User: How does this nanobody sit on its target, a winged helix-turn-helix domain-containing protein from Enterobacteriaceae?

Target: MDSDNKELFGYLIDNKVLVDIKNHRLISLSSEKAIDEKKIVGLRATMMRLLIYVLSAEPERIISNDEIMFYVWDSYKLSSSNQRLWQVMQSLEKKLIQFGIDEEFIVRVKPSGYYIKHQIVTPLYYFTSSM

Starting design: QVQLQESGGGLVQPGGSLTLSCAASGYTFELLSIGWFRQAPGKENEGVAAIVIIFGVTTYADSVKGRFTISRDNAKDTVYLRMNSLKPEDTAIYYCASARGPYPLDGPYSYWGQGTQVTVSS

Predicted complex (target, then binder):
């Protein structure tokens, strides 16, 4: 059975931020950006993986710290800790807020986990010429 | 919505090899987690191996590590389970299952194939 001949490009968050997976960057789509504000910011590979992990989760699924550390750090042979996860997540949230995303987009859940308000997340595709 | 079709089951001798295939459709392949689960007669369903497609990250039950390999072919929207050094206790119905988004092997998978029988006997 043929697929839709499409590949995941990335995500659109709140019609304001484009997540470009292949090039590891966030792109602001806001026409209201202030003068001299950056419209593009690059993300380190770990931060991009963290972002993809949370954006691709099912709606309102609580994602544990342990699974994040395994899929984002441990599986790439990197050291992980709850403190390191917290630090990278805070930096990611700050970047999203600077691009106009609500500070309640990523929600921290006790005792250890996160979820996102996925209603504003739209996956974006491009079609491959192979079909 | 997600549809899964397993193939490749059969009868094999102890020590033999078999490769199962799971073709997925009805959703974006890259956004799936896909796992293999098995149920032997009189036993509970057991997770065997899983892959989070977008990351290519695999996990395995301890009972199959070193013998089984899960892999993906993104061009064919297909996941494989290569099973080597098969033992009689590997005899079971093997199910391909999937979830939308990343899930660990012991997570709740919502979409299931019909299953394929693997029998290991002399």
């Amino acid at each position: 059975m043929d697929s839709d001949n499409k590949e995941l490009f990335g995500y659109l968050i709140d019609n304001k931020v484009l997540v470009d997976i292949k090039n590891h960057r966030l792109i602001s789509l806001s026409s209201e950006k202030a003068i001299d504000e950056k419209k593009i910011v690059g993300l380190r590979a770990t931060m991009m993986r963290l972002l993809i992990y949370v954006l691709s989760a099912e709606p309102e699924r609580i994602i544990s710290n342990d699974e994040i550390m395994f899929y984002v750090w441990d599986s790439y042979k990197l050291s992980s800790s709850n403190q390191r996860l917290w630090q990278v997540m805070q930096s990611l949230e700050k970047k999203l807020i600077q691009f106009g995303i609500d500070e309640e987009f990523i929600v921290r859940v006790k005792p250890s986990g996160y979820y996102i308000k996925h209603q504003i997340v739209t996956p974006l595709y491009y079609f491959t010429s192979s079909m | 919505q997600v549809q899964l079709q397993e193939s490749g089951g059969g009868l094999v001798q102890p020590g033999g090899s078999l490769t199962l295939s799971c073709a997925a459709s009805g959703y974006t392949f890259e956004l799936l987690s896909i796992g293999w689960f098995r149920q032997a007669p009189g036993k509970e369903n057991e997770g065997v191996a899983a892959i989070v497609i977008i990351f290519g990250v695999t996990t395995y039950a301890d009972s199959v590590k070193g013998r089984f390999t899960i892999s993906r072919d993104n061009a064919k929207d297909t996941v494989y389970l290569r099973m080597n050094s098969l033992k009689p206790e590997d005899t079971a119905i093997y199910y391909c299952a999937s979830a939308r988004g990343p899930y660990p092997l012991d997570g709740p998978y919502s979409y299931w194939g019909q299953g394929t029988q693997v029998t290991v006997s002399s």

Reply: Every structure and binding outcome here is computed by prediction, not measured. Numbering runs sequentially along each chain, without an antibody scheme.

In the binder's CDR1, T28 hydrogen-bonds to target Y125, while E30 and L31 meet target L8. CDR2 lays V52, I54, F55, V57 and T59 across the target's helices, on a patch rich in aromatic residues. In CDR3, R100, P102 and Y103 gather around target E58 and R61.

Each step alters the parent, meaning the best design so far.

User: Rank F to Y at position 55 against the parent.

Reply: The parent is predicted to bind far more strongly. Binder F55 nestles among target R49, I52, Y53 and Y71, whereas the variant has no reliable placement. Tyrosine adds only a hydroxyl, which may be costly to bury there.

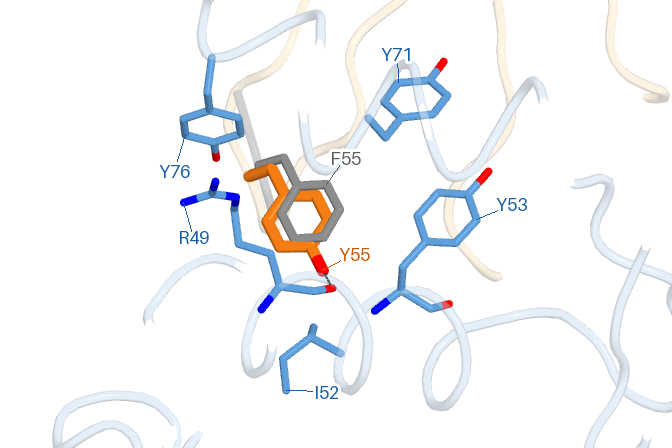
F to Y at position 55, with the old side chain gray, the new one orange, and target R49, I52, Y53, Y71 and Y76 blue. Here and below, any dashes link polar atoms that lie close in one sampled model; only those that persist from model to model count as bonds in the text.

User: How does R to V at position 100 alter recognition?

Reply: Predicted recognition worsens greatly. Binder R100 rests against target E58, and with valine the pose becomes uncertain. A long, positive side chain probably suits this acidic neighbour better.

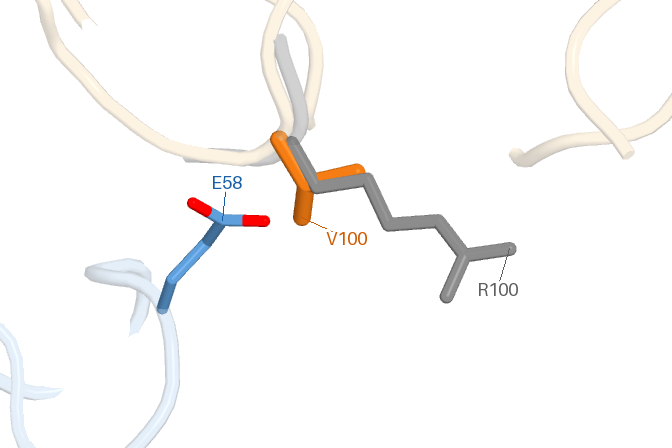
R to V at position 100, overlaid on the parent's pose beside target E58.

User: Could Y to V at position 103 boost binding?

Reply: Yes, binding is expected to rise, and this becomes the parent. Binder V103 gives up tyrosine's hydrogen bond and packing with target E58, but still touches target R61 and keeps its backbone hydrogen bond to target Y71. A compact side chain may simply fit more easily.

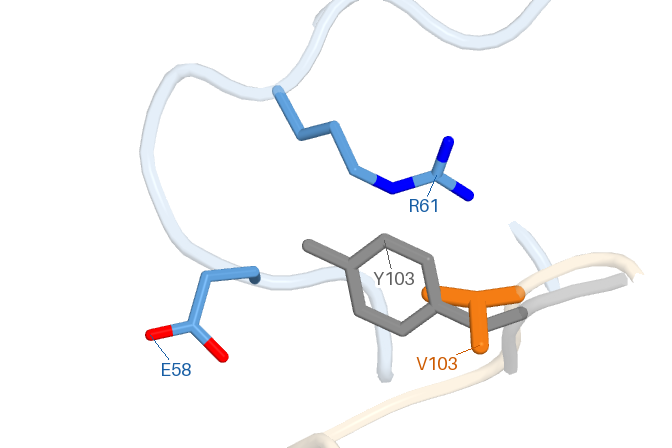
Y to V at position 103, with target E58 and R61.

User: Is T to I at position 28 expected to enhance or reduce affinity?

Reply: It is expected to reduce it. Isoleucine still leans on target Y125 but loses threonine's hydrogen bond to it, suggesting that the hydroxyl contributes.

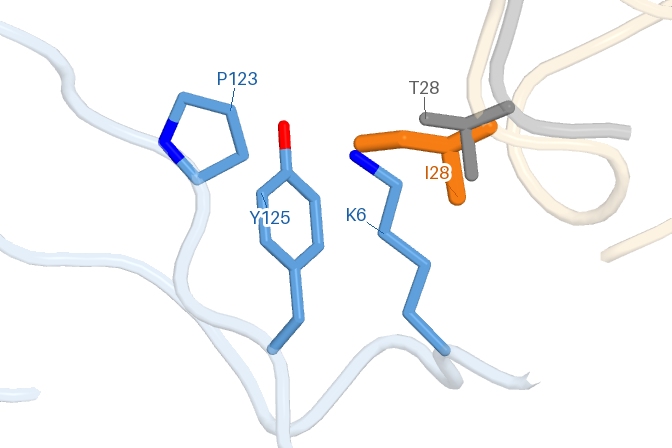
T to I at position 28, with target K6, P123 and Y125.

User: Which binds more strongly, E to Y at position 30 or the parent?

Reply: The parent, by a wide predicted margin. Binder E30 hydrogen-bonds to the backbone of target L8, while tyrosine only lies against that residue. The bulky ring may be awkward beside this strand.

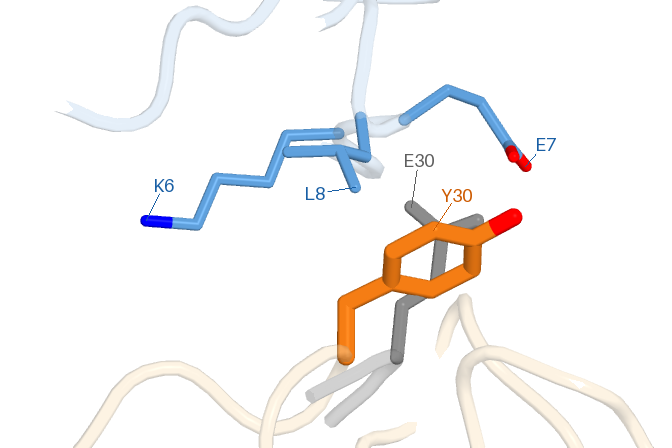
E to Y at position 30, with target K6, E7 and L8.

User: What does P to A at position 104 do to recognition?

Reply: Modelled recognition deteriorates sharply. Binder P104 only grazes target E67 and Y71, yet alanine leaves no dependable pose. Proline's rigid ring may hold CDR3 in shape.

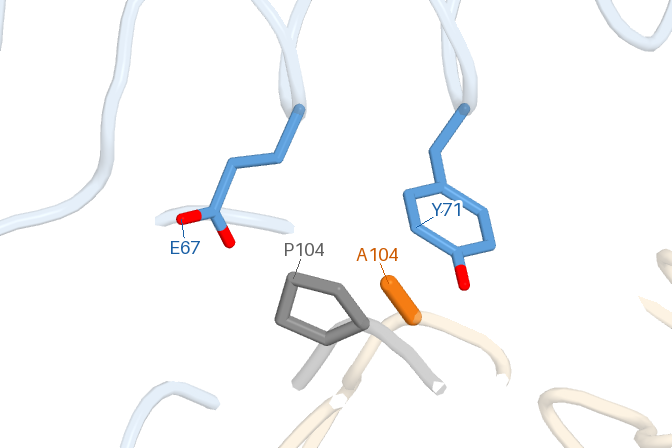
P to A at position 104, with target E67 and Y71.

User: Could combining T to I at position 28, R to L at position 100 and V to R at position 103 strengthen binding?

Reply: No, predicted binding falls steeply. In the parent, these positions contact target Y125, E58 and R61 respectively, but the variant cannot be placed with confidence. The new arginine might repel target R61, though this step cannot apportion blame.

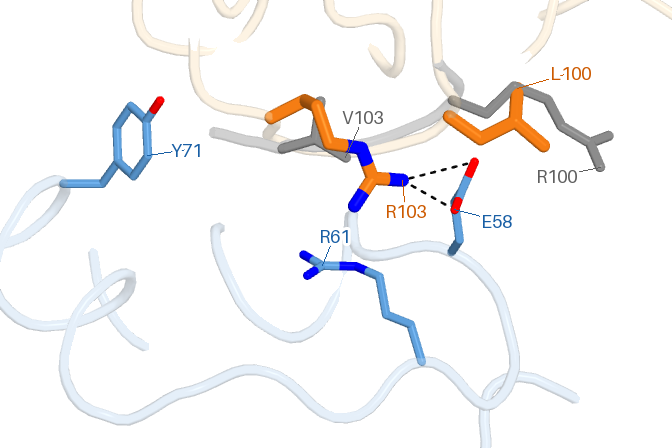
V to R at position 103 and R to L at position 100, with target E58, R61 and Y71.

User: Should R to K at position 100 raise or lower affinity?

Reply: It is expected to lower it. Lysine keeps both the positive charge and the contact with target E58, so the contacts leave the drop unexplained. Arginine's broader, flat tip may matter.

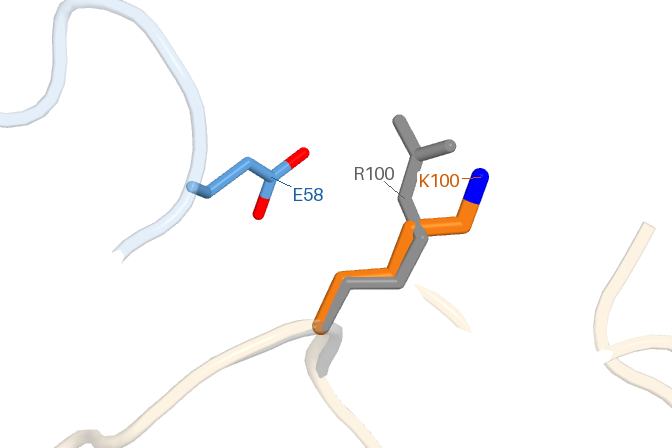
R to K at position 100, with target E58.

User: How does L to F at position 105 rank against the parent?

Reply: The variant is predicted to be stronger and becomes the parent, carrying V103 and F105. Both old and new residues in this CDR3 position merely brush target Y71, so direct contacts do not account for the gain.

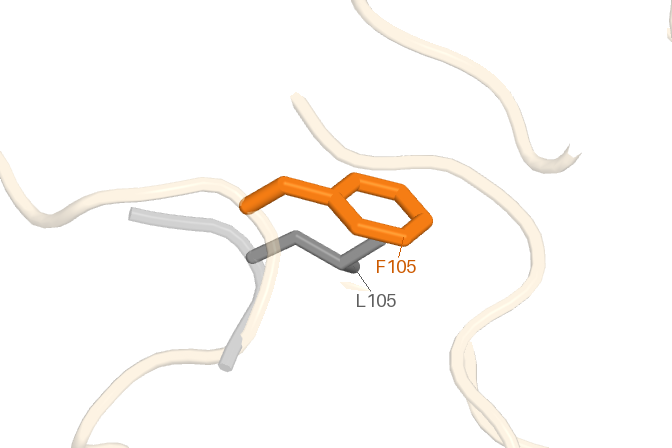
L to F at position 105, with no target residue near enough to draw.

User: How does R to L at position 100 affect recognition on its own?

Reply: Predicted recognition is much poorer. Where arginine meets target E58, leucine yields no trustworthy pose. As with valine, a hydrophobic side chain seems a poor partner for the acid.

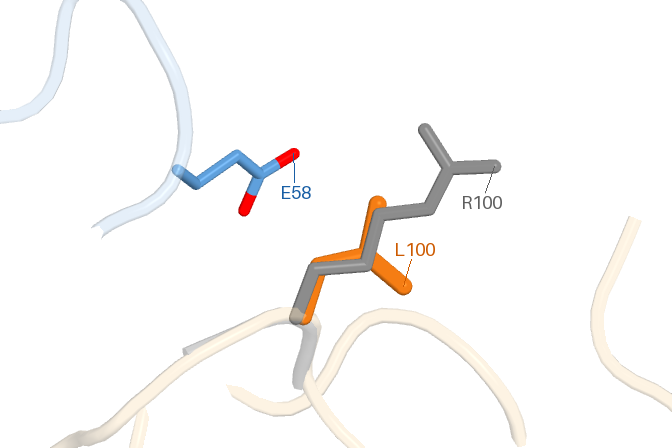
R to L at position 100, with target E58.

User: Might P to Y at position 102 boost binding?

Reply: No, computed binding drops heavily. Binder P102 sits against target Y53 and S56, with a backbone hydrogen bond to target R61. The variant's placement is uncertain, perhaps because tyrosine is too large for that space.

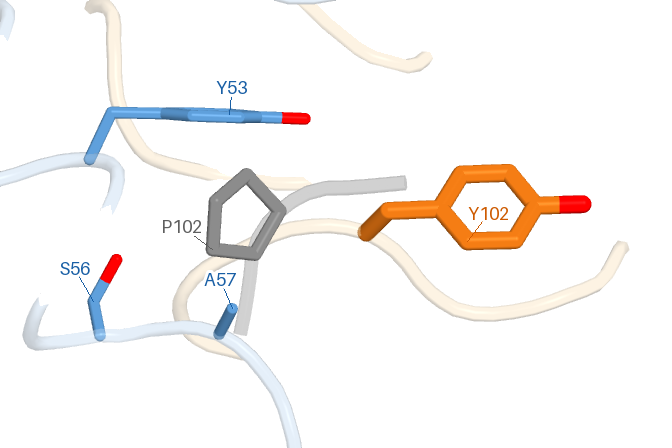
P to Y at position 102, with target Y53, S56 and A57.

User: Is P to S at position 102 affinity-enhancing or affinity-reducing?

Reply: It is expected to be reducing. Serine retains the contacts with target Y53 and R61 and trades packing on target S56 for a hydrogen bond. Elsewhere, binder I54 reaches target L8, and binder F55 loses a backbone hydrogen bond that the parent makes to target Y76. The new contacts apparently cannot replace proline's shape and stiffness.

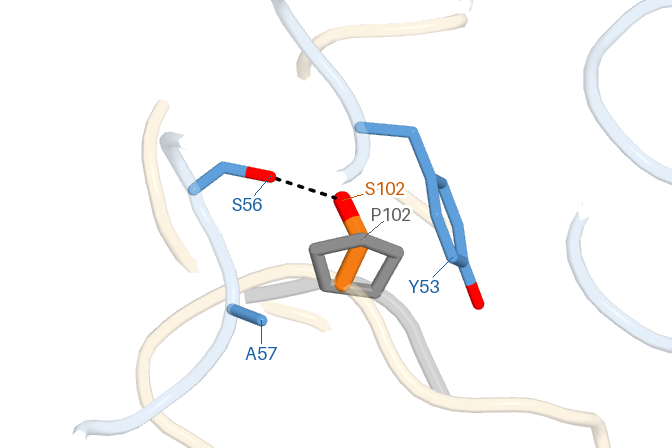
P to S at position 102, with target Y53, S56 and A57.

User: Rank G to E at position 101 against the parent.

Reply: The parent is modelled as much stronger. Binder G101 in CDR3 skims target S56 and A57, and glutamate leaves the pose unresolved. It may crowd the loop or repel nearby target E58.

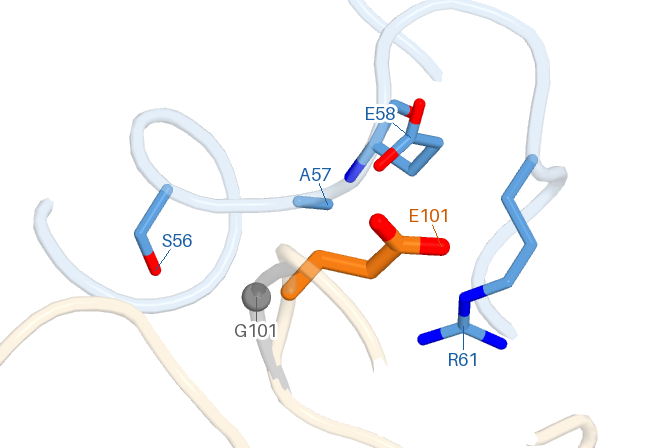
G to E at position 101, overlaid on the parent's pose with target S56, A57, E58 and R61.

User: How does V to W at position 103 alter recognition?

Reply: Predicted recognition worsens severely. Valine contacts target R61 and Y71, while tryptophan gives no convincing placement. Together with valine's advantage over tyrosine, this suggests limited room.

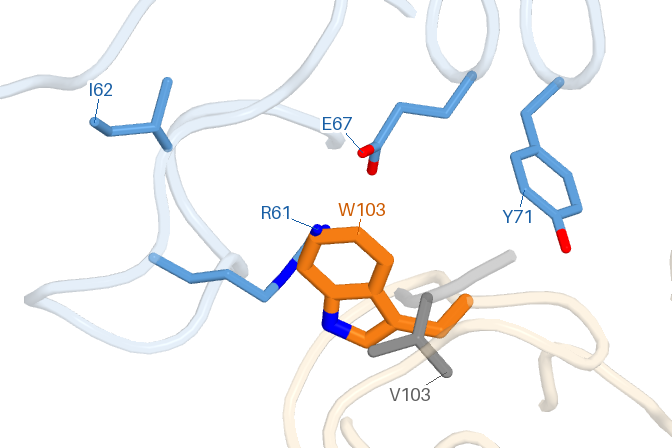
V to W at position 103, overlaid on the parent's pose with target R61, I62, E67 and Y71.

User: Could Y to H at position 27, F to L at position 55 and F to Y at position 105 together boost binding?

Reply: No, binding is expected to be far weaker. In the parent, binder Y27 in CDR1 lightly touches target D2 and S3, binder F55 occupies the helical patch, and binder F105 grazes target Y71. The variant lacks a reliable pose, and no single change can be blamed.

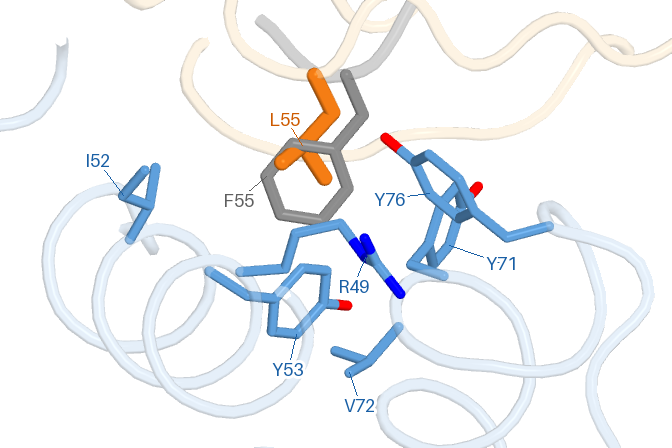
F to L at position 55, with target R49, I52, Y53, Y71, V72 and Y76.

User: Would E to A at position 30, F to L at position 55 and P to E at position 108 together enhance or reduce affinity?

Reply: They are expected to enhance it, and all three pass into the parent. Binder L55 keeps target R49, Y53 and the backbone bond to Y76, but lets go of target I52 and Y71. Binder A30 only brushes target L8, as E30 does by this stage. In CDR3, E108 loses proline's contact with target R61.

Meanwhile, binder V57 gains packing against target Y76, and binder F105 gains a backbone hydrogen bond to target Y71. The loops may settle better, but the credit belongs to the combination.

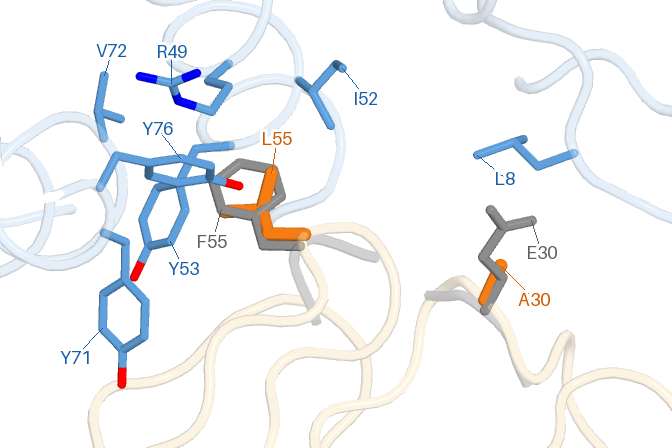
F to L at position 55 and E to A at position 30, with target residues including L8, R49, Y53 and Y76.

User: Which is stronger, G to S at position 26 or the parent?

Reply: The parent is predicted to be far stronger. Neither residue makes lasting target contact, so the effect seems indirect, perhaps through a CDR1 bend that favors glycine. Binder T28 and L55 lose their packing on target Y125 and R49 respectively, and the parent's salt bridge from binder R100 to target E58 disappears. Binder Y27 gains a backbone bond to target K6 and binder I54 touches target L8, apparently without compensating.

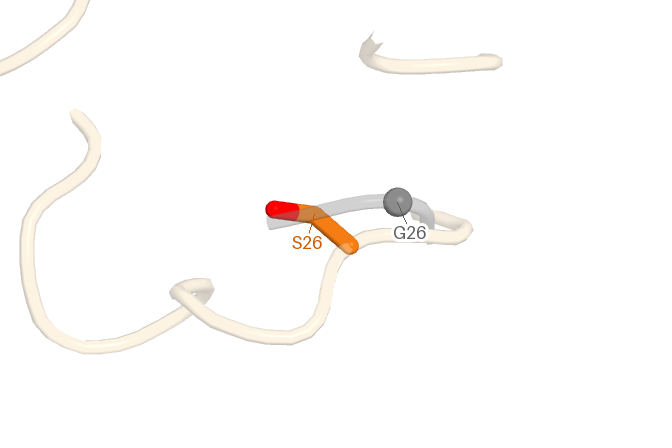
G to S at position 26, with no target residue near enough to draw.

User: What does L to W at position 31 do to recognition?

Reply: Modelled recognition becomes much worse. Leucine rests on target L8, whereas tryptophan lies against target Y11, S56 and P123. Binder I54 picks up target L8, and binder F105 loses its backbone bond to target Y71. The large ring may shift how the loops sit.

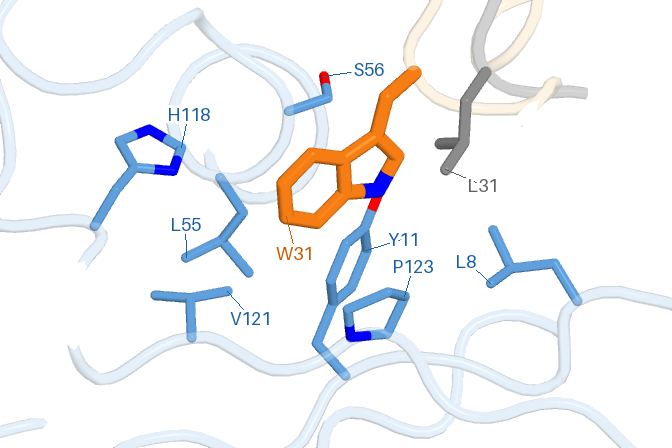
L to W at position 31, with target residues including L8, Y11, S56 and P123.

User: Which design is best overall, and what does this target want?

Reply: The best design is: QVQLQESGGGLVQPGGSLTLSCAASGYTFALLSIGWFRQAPGKENEGVAAIVIILGVTTYADSVKGRFTISRDNAKDTVYLRMNSLKPEDTAIYYCASARGPVPFDGEYSYWGQGTQVTVSS

It carries A30, L55, V103, F105 and E108, has a confidently modelled interface, and is predicted to bind far better than the start.

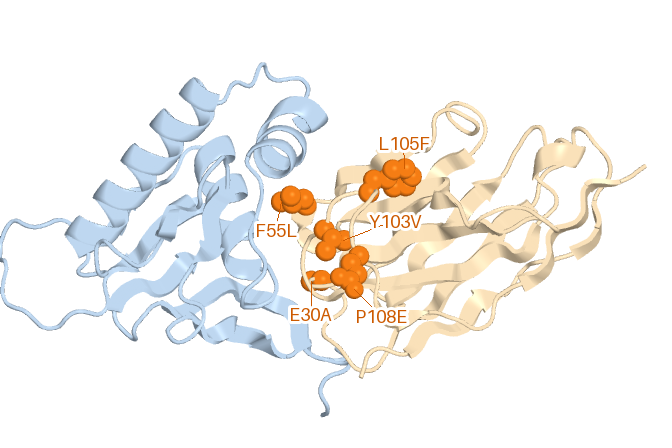
The final complex, with the target pale blue, the binder pale orange and side chains that differ from the start as orange spheres.

In CDR3, the predictions favor arginine at 100 to pair with target E58, glycine at 101, prolines at 102 and 104, compact valine at 103, and phenylalanine over leucine at 105. This loop makes backbone hydrogen bonds to target R61 and Y71.

In CDR2, they favor hydrophobic V52, I54, L55 and V57 against the target's helices, although L55, like A30 and E108, is supported only in combination. In CDR1, they favor glycine at 26, threonine at 28 against target Y125, and leucine at 31 against target L8.

They argue against hydrophobic replacements at binder position 100, tyrosine at 55, and large aromatic rings at 30, 31, 102 or 103. They also favor leaving binder G26, G101 and P104 alone, however little these touch the target.